Scientist: What stands out on this target is a tyrosine on a strand, which a tyrosine in the binder's first helix meets with both a hydrogen bond and close packing. The target is a DUF2147 domain-containing protein from Pseudomonadota, possibly just one domain of it. The binder is an 81-residue minibinder.

Target sequence: MRNAWRSVVAAALLLGLLAPAQGAEQRDLSGEYVMSGKGVGENDLAYVGTCTLKAVESLYEVSCFNSDTRHTYVGKGIRLGDRLSTVIGDLLKGDHSSVYAGEYLVVYRADADGSLKGRWVHALSGAHGEETLTPKK

Starting binder sequence: MTKLEYLEFKLKYAISQMVIIEDQLKELKKKGDPADKKRIKKLEKQLKVYNKRKKSLEKKIAKPKPSKKGGDDDDDEEEFA

Folding the sequences together gives this model.
Amino acid sequence: MRNAWRSVVAAALLLGLLAPAQGAEQRDLSGEYVMSGKGVGENDLAYVGTCTLKAVESLYEVSCFNSDTRHTYVGKGIRLGDRLSTVIGDLLKGDHSSVYAGEYLVVYRADADGSLKGRWVHALSGAHGEETLTPKK
Amino acid sequence: MTKLEYLEFKLKYAISQMVIIEDQLKELKKKGDPADKKRIKKLEKQLKVYNKRKKSLEKKIAKPKPSKKGGDDDDDEEEFA
């Protein structure tokens, strides 16, 4: 084998130019976020607020506050790759919680800019919508 | 889940949202802070949306001959909350 030609060319091509830029690191999603969302097809059902995500062992703890209604929704999430899937329910109990039926499933995709783009569905009624979490500075 | 059960869950959801909104409106109107005028108008609009859905669902549920058997899911599907 003509070592100088093949070895030098192969080493240069394999070592320097073909290395992937991506690492195996998963960005921690813990933090505080500005929440903005809406029900599908109804801009008048838009809402804003804040969410806190906290990695705890193998799960995420989720707490979201709707600034318009002042209700807090809490629950847990699991992460698989760039997806965070959560189940949350209204924290308030008492008179008004007795008419509230069930929990929401919310699935987010973690984007490179740190935002989470998600969709939600209320499990029993099928009401659904969109939600974006934007990192607080 | 039967069509009637599904309509009933949609109705329950609309009512629950109205209760949440009405409670917040009551607090904001009692406080009377002029800074809350935009939030009050937003919530009043949302209350109207849910109230319209509630009334529409009540009419669908009150229609005669809801199926008690789990085989008759064919109904008017154009109406959504």

Colleague: The target's tyrosine is Y104, and the binder's is Y13, which also packs against target H122, S125 and A127. Further along helix 1, binder I20 lies against target T69 and H71. Helix 2 brings positive charge: binder K42 pairs with target D68, and binder R53 with target E42. Everything here, structures and outcomes alike, is computed; no binding measurement stands behind it. The starting design is the first incumbent.

Scientist: Take Q17D with D23T, both in helix 1. Binder Q17 only brushes target Y104, while binder D23 hydrogen-bonds to target H96. What happens?

Colleague: The modelled interaction gets much weaker, so the incumbent stays. The model finds no reliable placement for this variant, so no new contacts can be read. T23 is shorter than aspartate and uncharged, which may cost the link to H96, but the two mutations aren't separated.

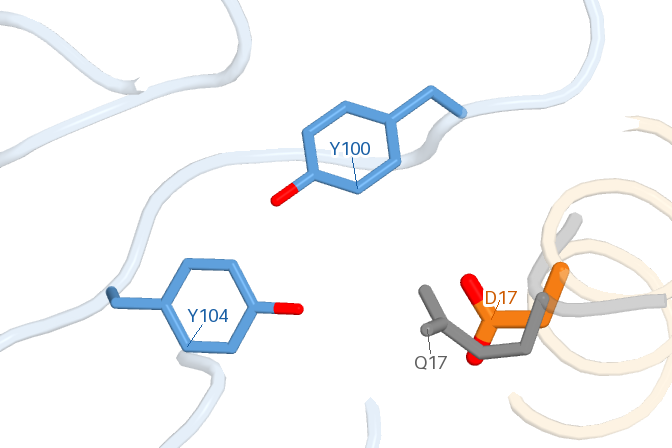
Q17D, with the variant laid onto the earlier design's pose and target Y100 and Y104 drawn; the old side chain is gray, the new one orange and the target's residues blue. Dashes in these pictures mark polar contacts in a single prediction; some don't hold up in repeat predictions, and the text doesn't count them.

Scientist: Next, E27Y in helix 1 with A81N at the end of the C-terminal loop. Neither old residue holds a lasting contact with the target. Does filling those positions matter?

Colleague: Predicted affinity is about level, and the incumbent is kept. Binder Y27 now packs against target R70, while N81 still reaches nothing. A single added contact is probably too little to shift the balance.

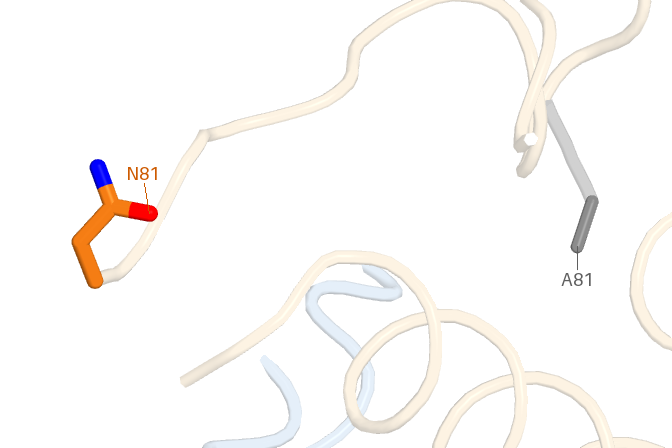
A81N, with the old binder laid onto the new pose and no target residue close enough to be drawn.

Scientist: Suppose E79D joins those two, giving E27Y, E79D and A81N. Binder E79 is another loop residue without a settled target contact.

Colleague: No real change is expected in affinity, so the incumbent holds. Y27 again lies against target R70, and D79 and N81 stay idle. Binder Q24 gains a hydrogen bond to the backbone of target D68, but binder K12 loses its packing against target V99. Those shifts may roughly cancel.

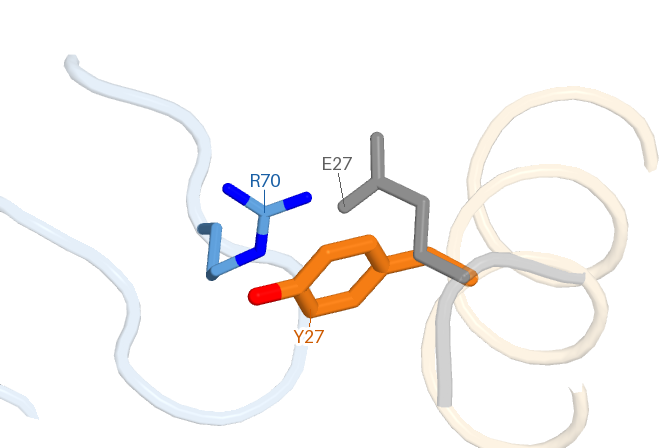
E27Y, with target R70 drawn.

Scientist: Now F9A in helix 1, with G71E and F80V in the loop. Binder F9 packs against target L124; the two loop residues have no firm partner.

Colleague: The modelled interaction comes out about as strong as before, and the incumbent remains. A9 merely grazes target L124 and S125, the new loop residues contact nothing, and K12 again lets go of V99. The large F9 ring therefore seems to contribute little here.

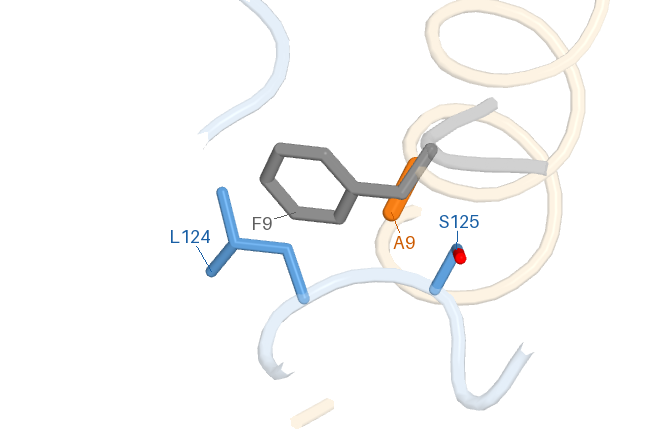
F9A, with target L124 and S125 drawn.

Scientist: What about E27Y and E79D without the change at position 81? In the incumbent, neither E27 nor E79 has a stable target contact.

Colleague: Again, affinity is predicted to be nearly the same, and the incumbent isn't replaced. Y27 rests on target R70, and D79 makes only faint contact with target A127 and H128. Q24 gains its bond to the D68 backbone as K12 loses V99. Y27 finds the same partner each time, without a predicted gain.

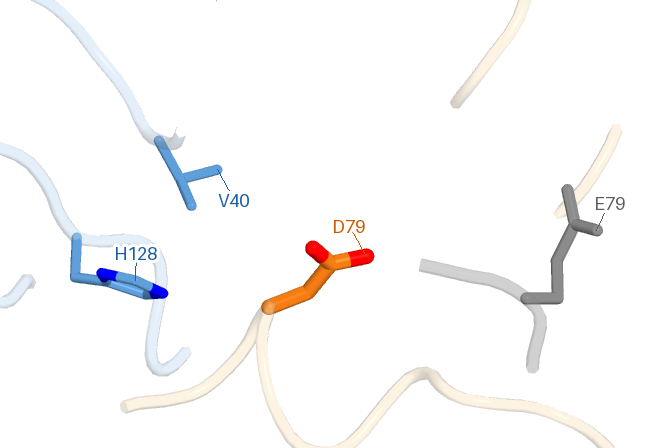
E79D, with the old binder laid onto the new pose and target V40 and H128 drawn.

Scientist: Here's a variant at the tyrosine itself: Y13M, with V19I and Y50A. Binder Y13 has the Y104 hydrogen bond and the packing described earlier; V19 packs against target H96, and Y50, in helix 2, against target L45.

Colleague: This is expected to reduce affinity sharply, and the incumbent stands. The binder has no dependable modelled position, so the replacements' contacts are unknown. Methionine has no aromatic ring to set beside Y104 and H122, a plausible handicap, but Y50A also removes a ring, and nothing here isolates either one.

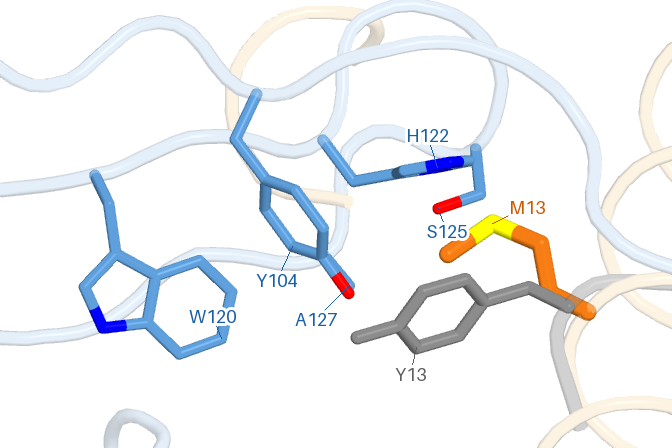
Y13M, with the variant laid onto the earlier design's pose and target Y104, W120, H122, S125 and A127 drawn.

Scientist: F9A returns, now with K12Q and R39Y. F9 meets target L124, K12 meets target V99, and R39, in helix 2, packs against target D68 and hydrogen-bonds to the backbone of S67.

Colleague: The modelled interaction is far weaker, so the incumbent carries on. Once more the prediction gives no trustworthy docking. F9A was tolerated earlier, and so was losing the K12 contact, which draws suspicion to R39Y: tyrosine lacks arginine's positive charge beside acidic D68. That remains an inference.

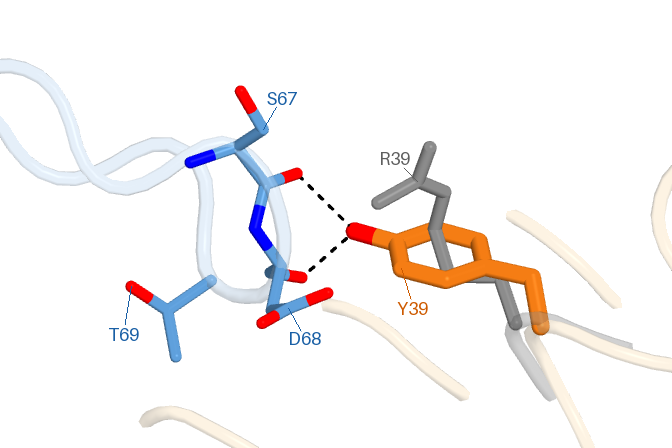
R39Y, with target S67, D68 and T69 drawn.

Scientist: Then S16I, K42H and Q46T together. Binder S16 packs against target V99. K42 forms a salt bridge with target D68 and hydrogen-bonds to the backbone of A46. Q46 hydrogen-bonds to the backbone of target D44 and A46 and packs against L45.

Colleague: A large loss of affinity is expected, and the incumbent is unchanged. No credible bound arrangement emerges, so the new contacts can't be described. Histidine is shorter than lysine and usually less charged, so it may serve D68 poorly. S16I and Q46T could be just as responsible.

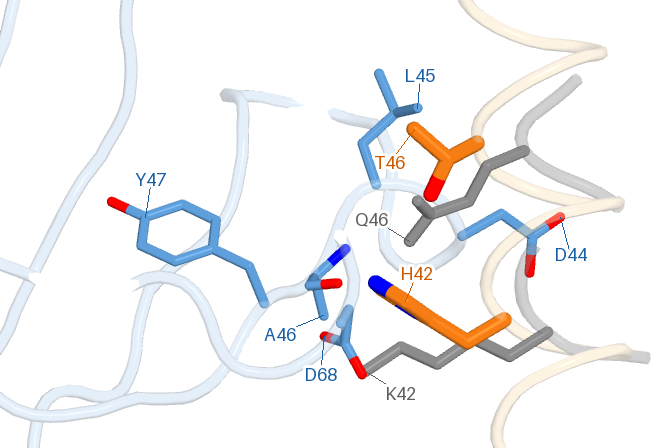
K42H and Q46T, with the variant laid onto the earlier design's pose and target D44, L45, A46, Y47 and D68 drawn.

Scientist: Could the loop do more by itself? This variant has only E79D and A81N, at two positions with no steady partner.

Colleague: Its predicted affinity hardly differs, and the incumbent keeps its place. D79 finds nothing, while N81 lightly touches target G39, E42, L45, A127 and H128. K12 loses V99. Such faint loop contacts probably add little.

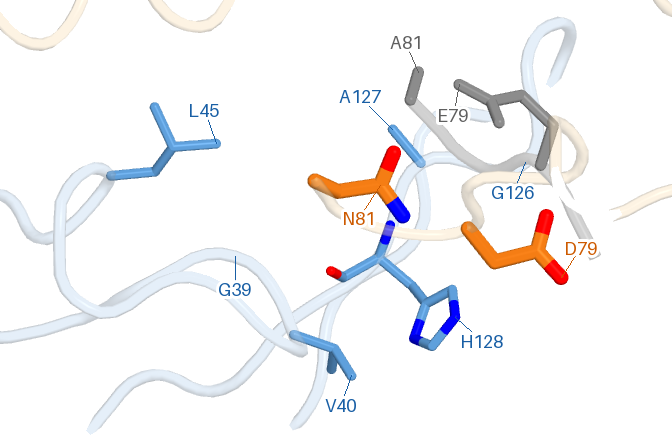
A81N and E79D, with the old binder laid onto the new pose and target G39, V40, L45, G126, A127 and H128 drawn.

Scientist: Try L28H in helix 1, paired with A81N. Neither L28 nor A81 has an established target contact in the incumbent.

Colleague: The modelled interaction becomes much weaker, and the incumbent stays in place. H28 and N81 both lack a firm partner, and K12 loses V99. Other variants lose that K12 contact without such a penalty, so the contacts don't explain this result.

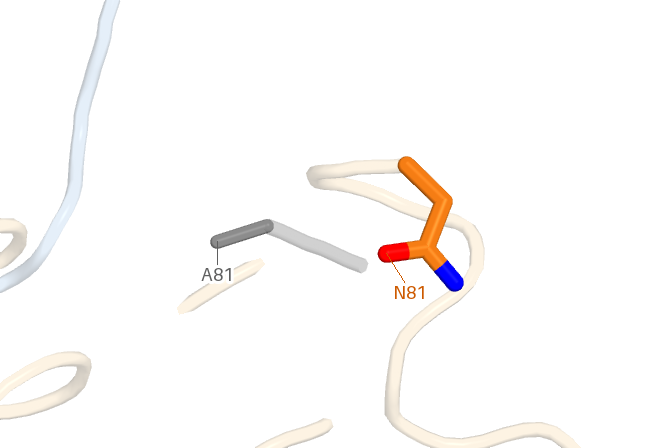
A81N, with the old binder laid onto the new pose and no target residue close enough to be drawn.

Scientist: How about M1W, R39K and Q46F? M1 just grazes target L124. R39 serves target D68 and the S67 backbone, and Q46 bonds to the D44 and A46 backbone while packing against L45.

Colleague: Affinity is expected to fall heavily; the incumbent survives. The model can't settle where the binder sits. Phenylalanine's side chain can't hydrogen-bond as glutamine's does, so Q46F may hurt, but all three mutations arrive together. R39K at least keeps the positive charge, so charge alone wouldn't account for the loss.

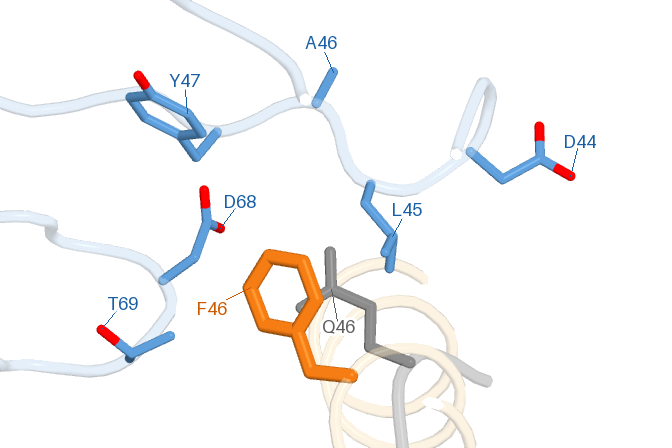
Q46F, with target D44, L45, A46, Y47, D68 and T69 drawn.

Scientist: Now a pair, I20E and R53M. I20 packs against target T69 and H71, and R53 forms a salt bridge with target E42.

Colleague: The modelled interaction weakens greatly, leaving the incumbent as it was. There is no reliable pose to inspect. I20E puts a charge where a nonpolar side chain had packed, which is probably unfavorable. R53M also gives up the charge facing E42, so the blame can't be divided.

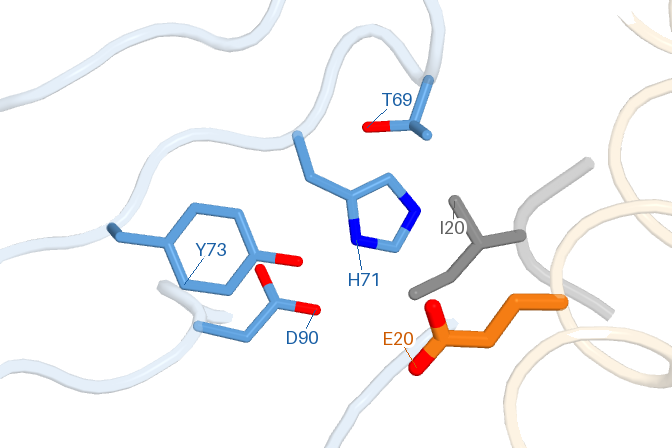
I20E, with target T69, H71, Y73 and D90 drawn.

Scientist: F9A comes back with a new partner, Q24G. F9 packs against target L124, and Q24 against target T69 and R70.

Colleague: This one is expected to enhance affinity plainly, and it becomes the new incumbent. A9 and G24 keep only light contacts, with L124 and S125 and with T69. K12 loses V99, yet the unchanged binder residue E27 now packs against target R70 and forms a salt bridge with it. Less bulk at position 24 may make room for that, though the pair isn't split.

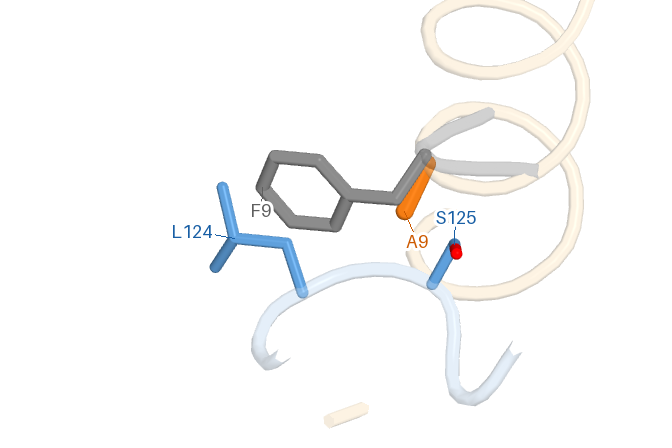
F9A, with target L124 and S125 drawn.

Scientist: Building on that incumbent, consider V19E with A81N. V19 now packs against target V99, and A81 is still without a partner.

Colleague: The predicted strength is about equal, so the incumbent with A9 and G24 remains. E19 and N81 make no firm contact, and binder D23 loses its hydrogen bond to target H96. V19's nonpolar contact therefore seems dispensable in this setting.

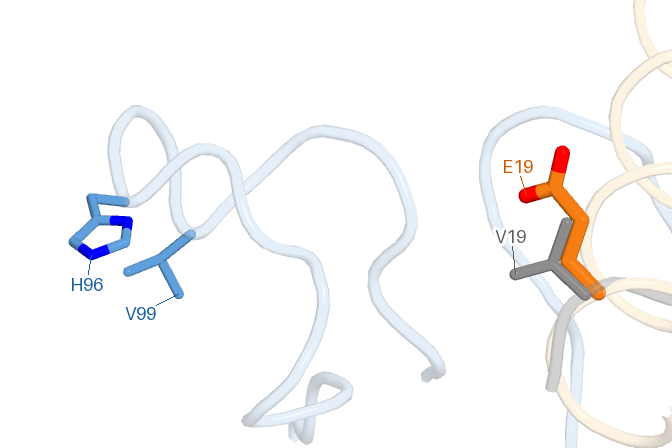
V19E, with target H96 and V99 drawn.

Scientist: Now combine E27Y, L28H and A81N on the same incumbent. E27 has its salt bridge and packing with target R70, L28 skims target D68 and R70, and A81 is idle.

Colleague: The modelled interaction gets far stronger, and this variant takes over as the incumbent. Y27 packs against R70 and hydrogen-bonds to it; H28 hydrogen-bonds to the backbone of target S67 and D68. G24 gains a backbone-to-backbone hydrogen bond with T69, and Q46 packs against D44. In exchange, R39 loses its S67 bond and K42 its packing against D68. The new polar contacts may explain the gain, but only as a group.

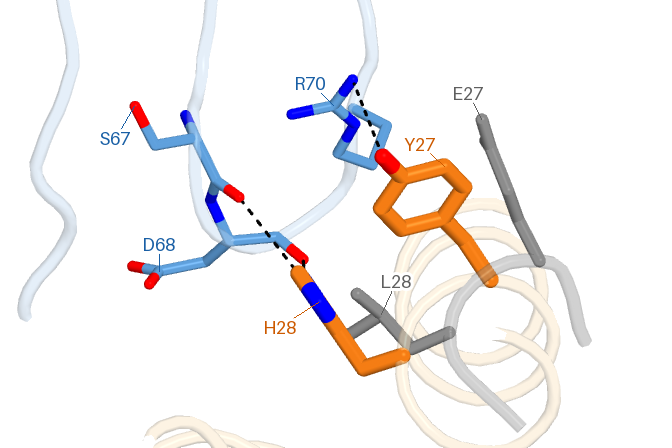
L28H and E27Y, with target S67, D68 and R70 drawn.

Scientist: From there, I20M, Y27F and K42Y. I20 packs against target T69 and H71, Y27 packs against and hydrogen-bonds to R70, and K42 has its salt bridge with D68.

Colleague: This is expected to reduce affinity, a plain loss but not a collapse, so the incumbent stays. M20 keeps both of I20's contacts, F27 keeps only the packing, and Y42 hydrogen-bonds to the A46 backbone. Also lost are R39's packing against D68, K45's salt bridge with target D44 and V49's packing against L45. K42Y removes a positive charge beside D68, a likely part of the cost.

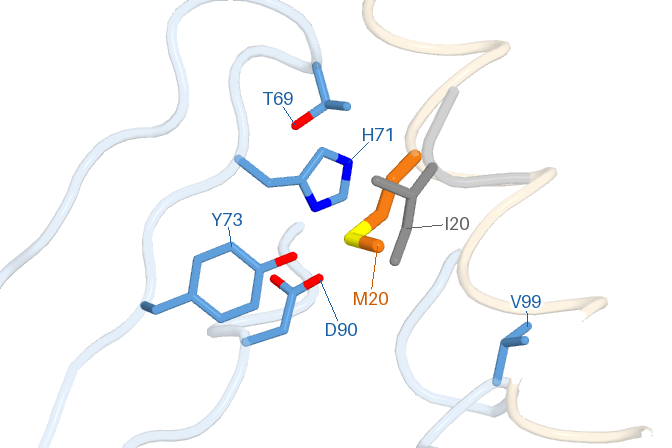
I20M, with target T69, H71, Y73, D90 and V99 drawn.

Scientist: Back to the central tyrosine: Y13F, with I20L. Y13 has its hydrogen bond to Y104 and packs against Y104, H122, S125 and A127; I20 lies on T69 and H71.

Colleague: Affinity is predicted to stay about the same, and the incumbent is retained. F13 gives up the hydrogen bond but keeps all the packing, and L20 adds target D90 to I20's partners. G24 loses its backbone bond with T69. The aromatic ring probably matters more at position 13 than the hydroxyl.

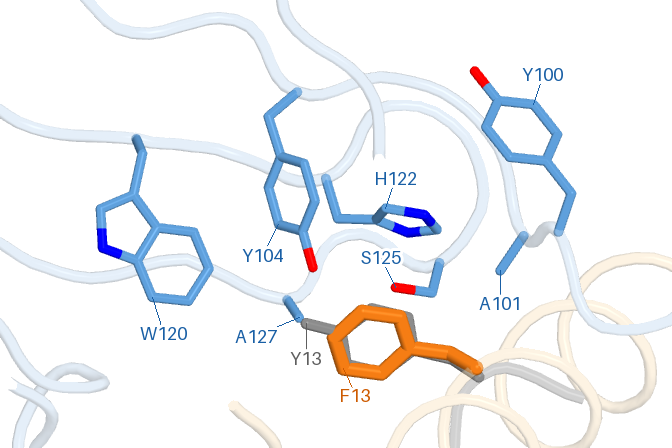
Y13F, with target Y100, A101, Y104, W120, H122, S125 and A127 drawn.

Scientist: And Y13K, S16P and L43F? Y13 has the same contacts as before, S16 brushes target V99, and L43, in helix 2, packs against D68.

Colleague: The modelled interaction is severely weakened, and the incumbent isn't displaced. The prediction offers no usable placement. Lysine brings a charge and no ring to the Y104 and H122 patch, a probable drawback, though S16P or L43F may share the blame.

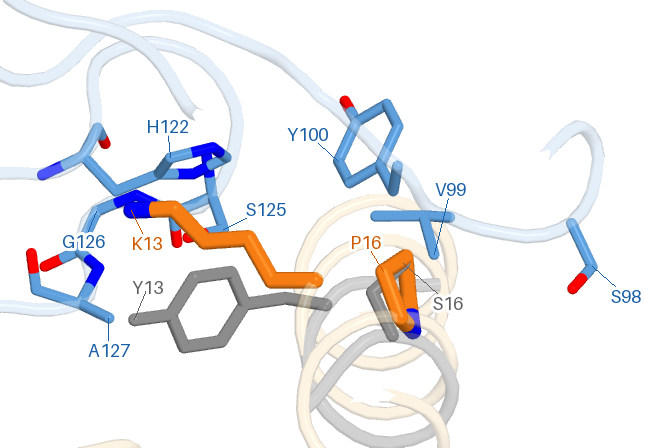
Y13K and S16P, with the variant laid onto the earlier design's pose and target S98, V99, Y100, H122, S125, G126 and A127 drawn.

Scientist: So which design finishes ahead?

Colleague: The one carrying F9A, Q24G, E27Y, L28H and A81N. Its interaction is modelled as far stronger than the starting design's.

Final binder sequence: MTKLEYLEAKLKYAISQMVIIEDGLKYHKKKGDPADKKRIKKLEKQLKVYNKRKKSLEKKIAKPKPSKKGGDDDDDEEEFN

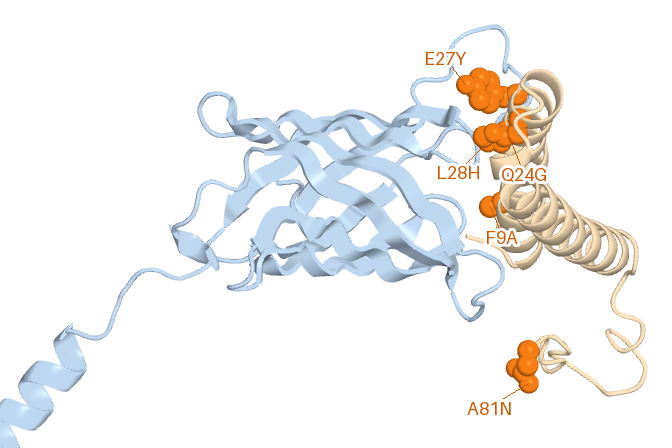
The whole final complex, with the target in pale blue, the binder in pale orange and the side chains that differ from the start as orange spheres.

Scientist: What does this target want from a binder?

Colleague: The predictions favor an aromatic residue at binder position 13, against target Y104 and H122. Phenylalanine holds up there, while methionine and lysine appear only in variants that fail badly. At position 20, a nonpolar side chain suits T69 and H71: leucine and methionine keep the contacts, whereas glutamate features in a large loss.

Around target D68, positive charge at positions 39 and 42 looks sensible, though every test there was mixed with other mutations, and R39K shows that charge may not suffice. Keeping Q46 for the D44 and A46 backbone and R53 for E42 is the cautious choice, for the same reason.

Near target R70, the favored set is G24, Y27 and H28, with A9 in the background. It works as a set: Y27 without G24 gave no gain, and H28 without G24 and Y27 came with a large loss. Position 9 needs no large ring, V19 can be replaced, and the loop mutations tried offer little. The things to avoid are a charge at position 20, losing the ring at 13, and assuming that a mutation helpful in one background will help in another.